Scientist: The target is a DNA-binding XRE family transcriptional regulator from Paracoccaceae, possibly just one domain of it: MSLNTLAAGEDELLPADYVNRLLNGENALCVYRDLRGMTQAALAEKAGVNRVTVAEIETGRKQGSVATLRALANALGVSLDDLAD

The starting binder is a nanobody, numbered sequentially along its chain: EVQLVESGGGLVQTGDSLRLSCAASGSTFIPKIMAWFRQAPGKQRELVARVTRGGITDYADFAKVRFTISRDTAKQTVYLQMSSLRPEDTAVYYCAVLLRGKGYWGQGTQVTVSS

Predicted complex (target, then binder):
Amino acid sequence: MSLNTLAAGEDELLPADYVNRLLNGENALCVYRDLRGMTQAALAEKAGVNRVTVAEIETGRKQGSVATLRALANALGVSLDDLAD
Amino acid sequence: EVQLVESGGGLVQTGDSLRLSCAASGSTFIPKIMAWFRQAPGKQRELVARVTRGGITDYADFAKVRFTISRDTAKQTVYLQMSSLRPEDTAVYYCAVLLRGKGYWGQGTQVTVSS
């Protein structure tokens, strides 16, 4: 697959609606998960993290460890910086 | 604390050009997206144009022909070149950036186009 040659963090033109959600302050994990068409459960399974942890990060109840955010970023195909800390 | 400073707005006549600038400061990270929005009196804020870190641009339909967005990453600055201005372009123009998953907005600069 040609995407295997892309550098990590390479630009992606996000659909305008998703960019607007981020600019308006929606949680980045939630917005990127929606962009990829994943449920919280599916993301948690792919990232190897607890489903409750995903929900708590999305609501702002938990910040998430660097390791957790990295696993989530990898599962979503985004950079760690895109999920912020 | 990220700060956005807009400049370049003003009162102009139909047919004139203006160049808006917005400088981002307070962070060493490069914004994923820099964008211009506008809000005319009594209307909702609407996207004008956006540009990605790598220079990919996207425009609202009304802006595709007459406006050009560009960015200077070294200066952390985004520009909007507006040509052939019309009275319906009268609005407050806002700079916005997406940086590390968070959105930041400028205070806006007024553009008024008289007939």
């Amino acid at each position: 697959m040609s995407l295997n040659t892309l550098a990590a963090g390479e630009d992606e033109l996000l659909p305008a609606d998703y960019v607007n959600r981020l600019l308006n302050g929606e949680n980045a994990l939630c917005v990127y998960r929606d962009l990829r068409g994943m449920t919280q459960a599916a993301l948690a399974e792919k990232a190897g993290v607890n489903r409750v942890t995903v929900a708590e990060i999305e609501t702002g109840r938990k910040q998430g460890s660097v390791a957790t955010l990295r696993a989530l970023a990898n599962a979503l195909g985004v950079s760690l910086d895109d999920l912020a800390d | 604390e990220v700060q956005l400073v807009e400049s370049g707005g003003g009162l102009v006549q139909t047919g004139d050009s203006l160049r808006l600038s917005c400088a981002a400061s307070g962070s060493t990270f490069i914004p994923k997206i820099m964008a211009w929005f506008r809000q005319a009196p009594g209307k909702q804020r609407e996207l004008v144009a956006r540009v990605t870190r790598g220079g990919i641009t996207d425009y609202a339909d009304f802006a595709k022909v007459r406006f050009t967005i560009s960015r200077d990453t070294a200066k952390q600055t985004v520009y909007l070149q507006m040509s052939s201005l019309r009275p319906e372009d009268t609005a407050v123009y806002y700079c916005a950036v997406l940086l590390r998953g968070k959105g930041y907005w400028g205070q806006g600069t007024q553009v008024t186009v008289s007939s």

Where does it sit?

Colleague: On a hydrophobic helical patch around the target's Leu22 and Leu23, between an acidic loop carrying Asp11 and Leu13 and the acidic C-terminal end around Asp82. All structures and binding effects here are computed, not measured.

Scientist: The first variant has arginine in place of the binder's Lys32, in CDR1, and leucine in place of Gly101, in CDR3. Lys32 forms a salt bridge with the target's Asp82, while Gly101 just grazes the C-terminal end. Beneficial, detrimental or neutral?

Colleague: Predicted to be severely detrimental. No reliable binding pose emerges, so there are no contacts to explain it, and either edit could be responsible.

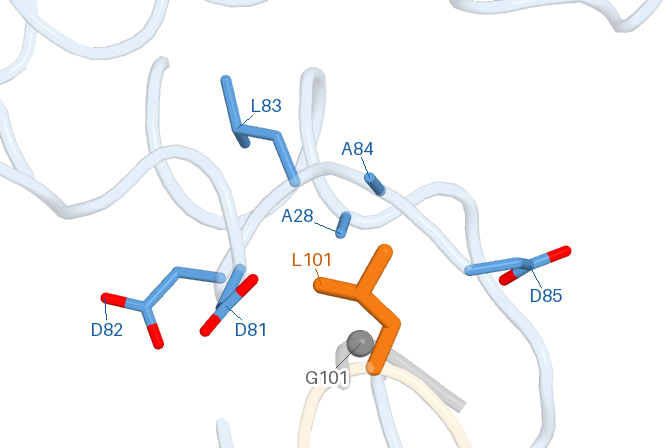
Leucine in place of Gly101 near the target's Asp81 to Asp85, with the old side chain gray, the new one orange and target residues blue. Here and below, any dashes link polar atoms that lie close in one sampled model; only those that persist from model to model count as bonds in the text.

Scientist: Next are arginine in place of Gly54, in CDR2, and tyrosine in place of Gly103, in CDR3. The Gly54 backbone hydrogen-bonds to the target's Asp11, and Gly103 brushes its Leu22 and Leu23. Does affinity improve?

Colleague: No, predicted affinity falls sharply, and the complex has no dependable arrangement. Either glycine may occupy a space too tight for a large side chain.

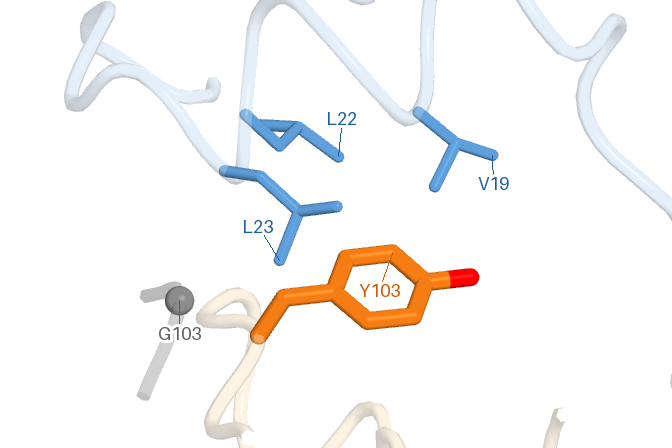
Tyrosine in place of Gly103, with the target's Val19, Leu22 and Leu23.

Scientist: With lysine in place of both Gly54 and Gly103, facing that same aspartate and leucine pair, where does the variant land?

Colleague: Far below the starting design in predicted binding, again without a trustworthy pose. A positive charge might seem to suit Asp11, but any benefit is invisible in this pairing.

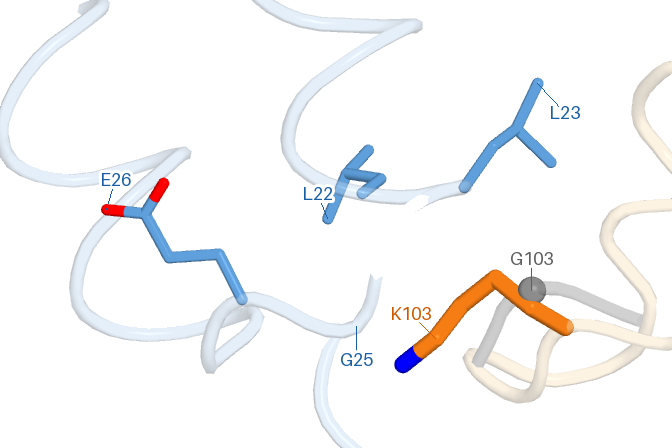
Lysine in place of Gly103, with the target's Leu22, Leu23 and Glu26.

Scientist: In CDR2, take asparagine in place of Arg53 and phenylalanine in place of Ile56. The Arg53 backbone bonds to the target's Asp11, and Ile56 rests against its Leu13. Stronger or weaker?

Colleague: Predicted to be weaker. Neither new residue keeps a consistent hold on the target, and the binder's Thr52 loses its hydrogen bond to Asp11. The loop seems to be displaced, though by which edit is unclear.

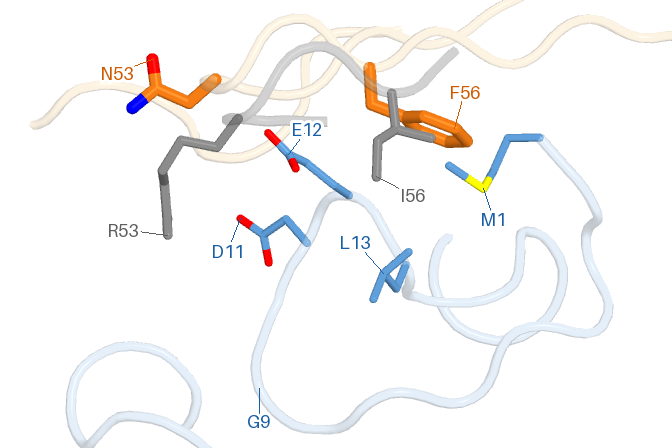
Phenylalanine in place of Ile56 and asparagine in place of Arg53, near the target's Asp11, Glu12 and Leu13.

Scientist: Thr52 itself bonds to Asp11 and touches Leu13. Is arginine in place of Thr52 harmful or helpful?

Colleague: Very harmful in the prediction, with no credible pose. Despite the complementary charge, arginine may simply be too long for a spot where threonine already reaches the target.

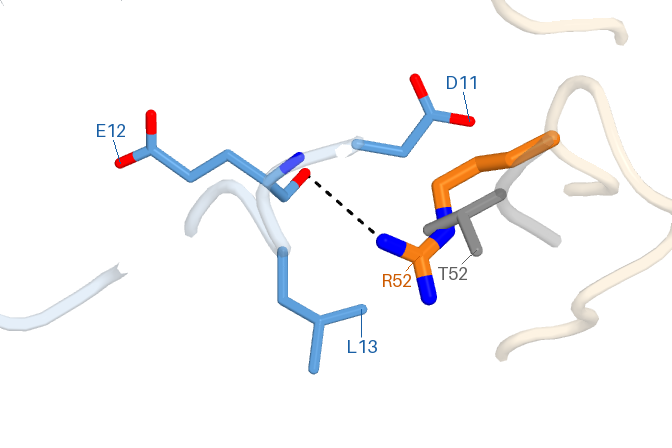
Arginine in place of Thr52, with the target's Asp11, Glu12 and Leu13.

Scientist: How would you label aspartate in place of Gly54, whose backbone bonds to Asp11?

Colleague: Detrimental to predicted binding. It sets a negative charge beside the target's Asp11, and the binder's Thr52 and Arg53 lose their bonds to that residue. Repulsion probably contributes, but the variants with positive residues here also fare badly, so glycine's size or flexibility may matter too.

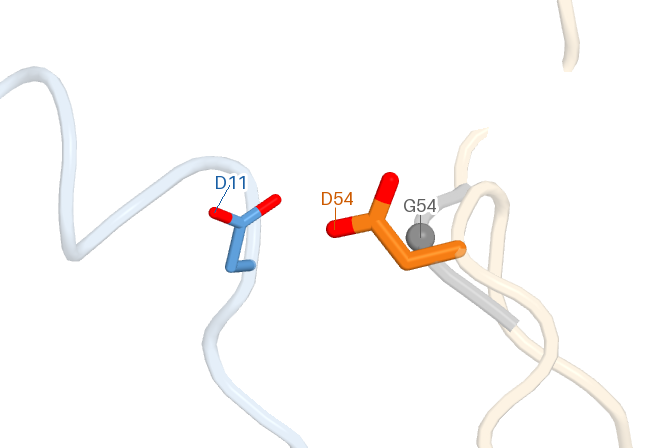
Aspartate in place of Gly54, beside the target's Asp11.

Scientist: Now leucine in place of Ile33, in CDR1, and tyrosine in place of Arg50, in CDR2. Ile33 hardly reaches the target's Val19. Arg50 lies against its Leu13 and Ala16 and bonds to the Leu14 backbone. Is there an affinity gain?

Colleague: Yes, predicted affinity improves, and this becomes the current lead. Leu33 settles against Val19, while Tyr50 keeps the backbone bond and contacts Leu13, Leu14 and Val19. The binder's Leu47 also meets Ala16, and its Leu98 reaches Leu23. Better coverage of the hydrophobic patch is the likely reason, though neither edit can take the credit alone.

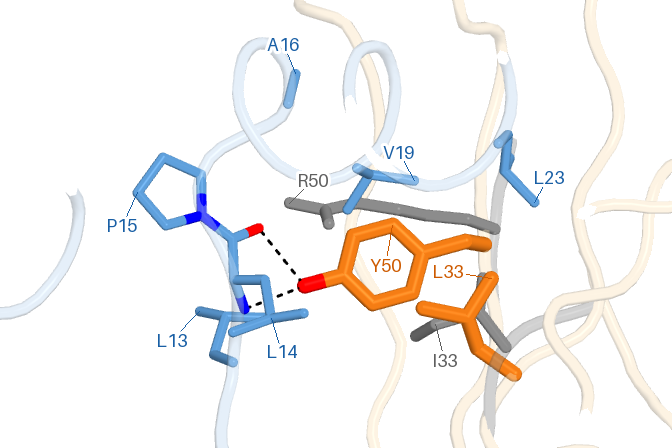
Tyrosine in place of Arg50 and leucine in place of Ile33, with the target's Leu13, Leu14, Ala16 and Val19.

Scientist: On that lead, consider lysine in place of Arg100, in CDR3, and alanine in place of Gly103. Arg100 skims the target's Asp81, Ala84 and Asp85, and Gly103 its Leu22 and Leu23. Where does this land?

Colleague: Below the current lead in predicted binding. Lys100 stays just as loosely engaged, Ala103 and the binder's Leu33 gain contact with Leu23, and its Gly101 makes a backbone bond with Asp81. Those gains don't explain the decline.

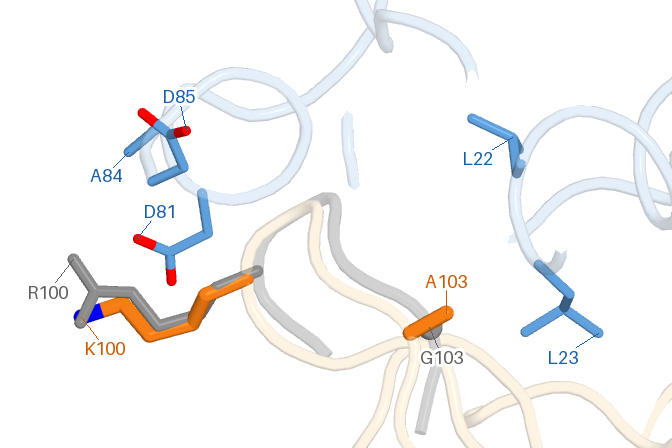
Lysine in place of Arg100 and alanine in place of Gly103, with the target's Leu23, Asp81, Ala84 and Asp85.

Scientist: Does binding strengthen or weaken with histidine in place of Thr52 and tyrosine in place of Arg100? Threonine holds Asp11, and arginine has that light contact with the C-terminal end.

Colleague: It is predicted to weaken. His52 bonds to the target's Glu12 backbone instead of Asp11, and Tyr100 leans on Asp81. The cost could come from losing the Asp11 bond, removing a positive charge near the aspartates, or both.

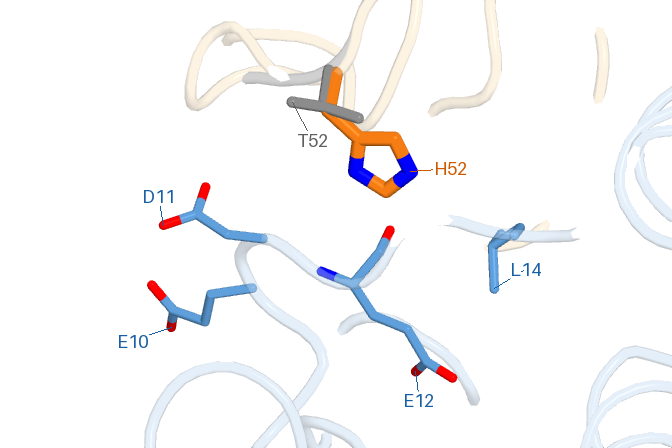
Histidine in place of Thr52, with the target's Glu10, Asp11 and Glu12.

Scientist: And asparagine in place of Thr52, changing only that partner of Asp11: harmful or helpful?

Colleague: Neither; it is predicted to be roughly neutral, so threonine stays. Asn52 bonds to the backbone of the target's Asp11 and Glu12, while the binder's Ile56 loses touch with Asp11. Compared with arginine and histidine, this suggests a small polar residue fits best.

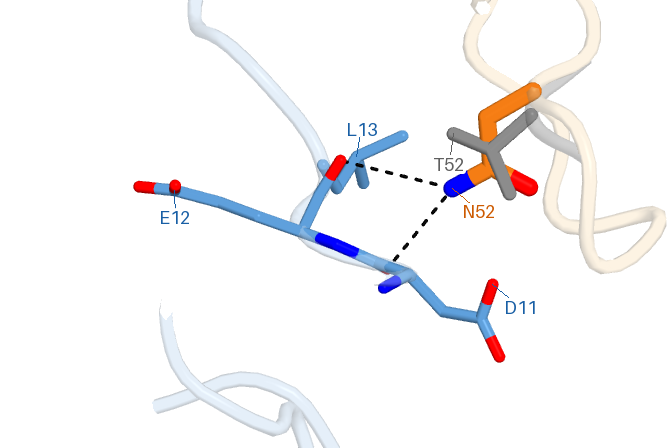
Asparagine in place of Thr52, with the target's Asp11, Glu12 and Leu13.

Scientist: In CDR3, Leu98 sits against the target's Leu22 and Leu23. What label does isoleucine in place of Leu98 get?

Colleague: Neutral, as modelled, and the current lead stands. Ile98 keeps both leucines and adds Val19, and the binder's Lys32 meets the target's Tyr32. Either isomer apparently covers this greasy surface adequately.

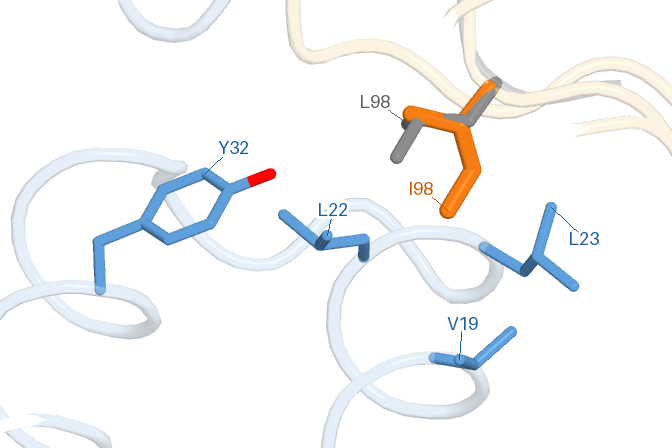
Isoleucine in place of Leu98, with the target's Val19, Leu22, Leu23 and Tyr32.

Scientist: In the current lead, Ile56 lies against the target's Asp11. Does leucine in place of Ile56 raise affinity?

Colleague: Yes, computed affinity rises, and the edit is carried forward. Leu56 nestles against Glu12 and Leu13. Branching farther from the backbone probably helps it reach Leu13 without the bulk of the earlier phenylalanine.

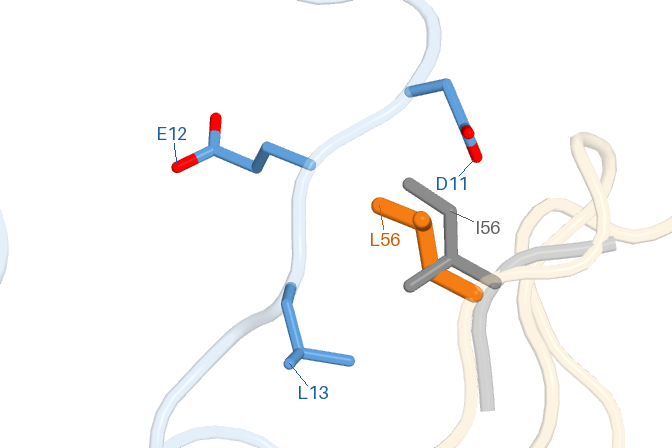
Leucine in place of Ile56, with the target's Asp11, Glu12 and Leu13.

Scientist: Tyr50 contacts the target's Leu13 and Val19 and bonds to its Leu14 backbone. Where does phenylalanine in place of Tyr50 land?

Colleague: On par with the current lead in predicted binding, so tyrosine remains. Phe50 gives up the hydrogen bond but touches Leu13, Ala16 and Val19, and the binder's Thr52 regains Leu13. The ring seems to matter more than the hydroxyl.

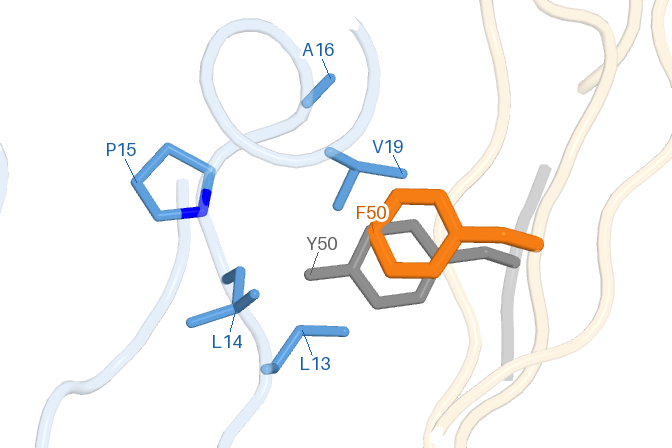
Phenylalanine in place of Tyr50, with the target's Leu13, Leu14, Ala16 and Val19.

Scientist: Gly101 only grazes the target's Ala28, Asp81, Asp82 and Ala84. Does alanine in place of Gly101 strengthen or weaken binding?

Colleague: It is predicted to strengthen it, giving a new lead. Ala101 touches Leu83 and forms a backbone-to-backbone hydrogen bond with Ala84, and the binder's Arg100 closes on Asp81. A methyl group may fill a small gap and steady the loop where the earlier leucine could be too large.

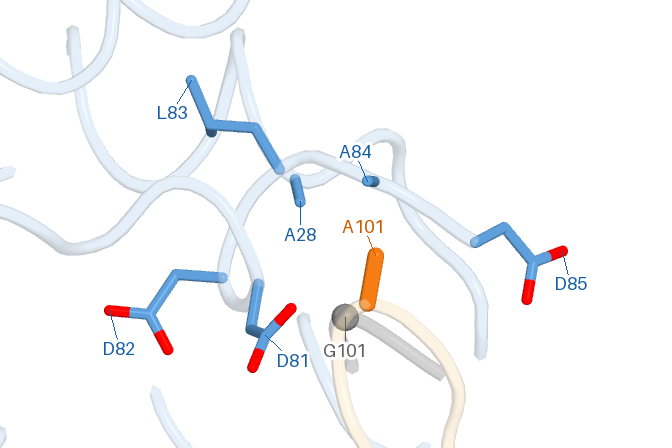
Alanine in place of Gly101, with the target's Asp81, Leu83 and Ala84.

Scientist: Ala96, at the base of CDR3, contacts the target's Leu23. Is tyrosine in place of Ala96 harmful or helpful?

Colleague: Very harmful to the modelled complex. Tyr96 still touches Leu23, but the binder's Leu33 loses Val19 and Leu23, and its Phe37 loses Asn20. The ring probably props the surfaces apart.

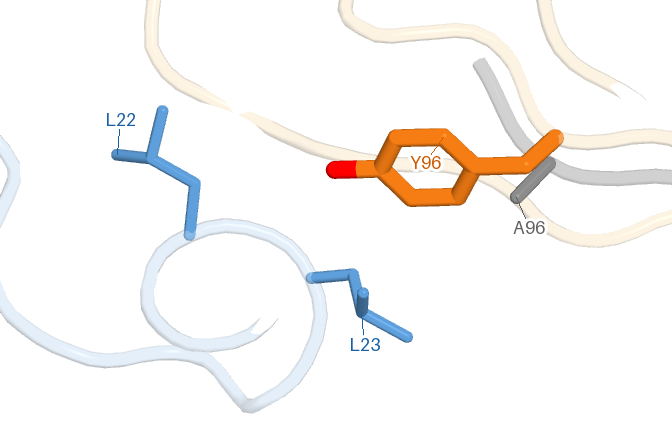
Tyrosine in place of Ala96, with the target's Leu22 and Leu23.

Scientist: Take glutamate in place of Lys32 and valine in place of Ala101. Lysine has its salt bridge to Asp82, and alanine its contacts with Leu83 and Ala84. Which label applies?

Colleague: Detrimental, by prediction. Glu32 brings negative charge close to the target's Asp81 and Asp82. Val101 touches Ala28, Leu83, Ala84 and Asp85 but lacks the backbone bond, and the binder's Arg100 slips off Asp81. Repulsion and crowding are both plausible, and this pair can't separate them.

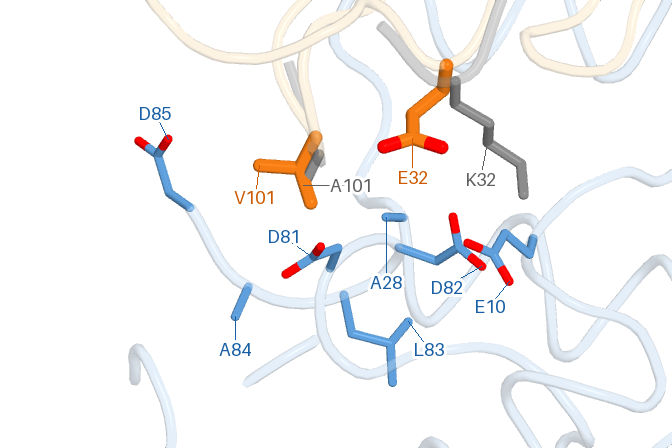
Valine in place of Ala101 and glutamate in place of Lys32, with the target's Ala28 and Asp81 to Asp85.

Scientist: Which design is best overall?

Colleague: The one combining leucine in place of Ile33, tyrosine in place of Arg50, leucine in place of Ile56 and alanine in place of Gly101. It is predicted to bind far better than the start, with a confidently modelled interface. Its sequence is: EVQLVESGGGLVQTGDSLRLSCAASGSTFIPKLMAWFRQAPGKQRELVAYVTRGGLTDYADFAKVRFTISRDTAKQTVYLQMSSLRPEDTAVYYCAVLLRAKGYWGQGTQVTVSS

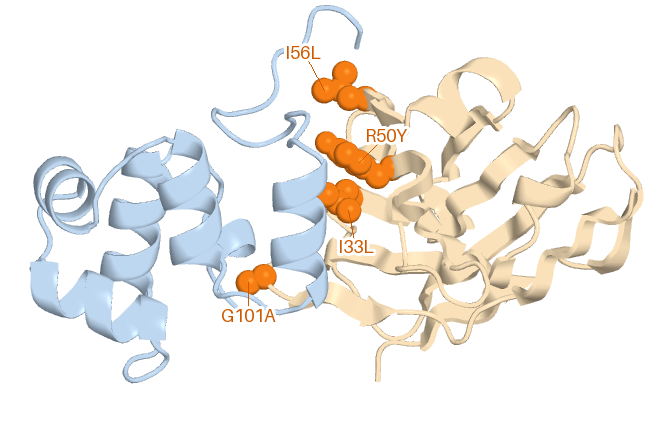
The whole final complex, with the target pale blue, the binder pale orange and side chains that differ from the start as orange spheres.

Scientist: So what does this target want from a binder?

Colleague: The predictions favor close hydrophobic coverage of its Leu13, Val19, Leu22 and Leu23. On the binder, that means leucine at 33 and 56, an aromatic ring at 50, and leucine or isoleucine at 98, supported by framework Phe37, Leu47 and Trp105. Position 96 does better small.

At the target's Asp11 loop, they favor threonine or asparagine at binder position 52 and glycine at 54. At its acidic C-terminal end, they favor alanine at 101 and keeping Lys32 and Arg100. Those last two, like Arg53 and Gly103, change only in paired edits, so their individual importance is less certain.

Avoid negative charges beside the target's aspartates and bulky side chains at the binder's small interface positions, even when their charge looks complementary.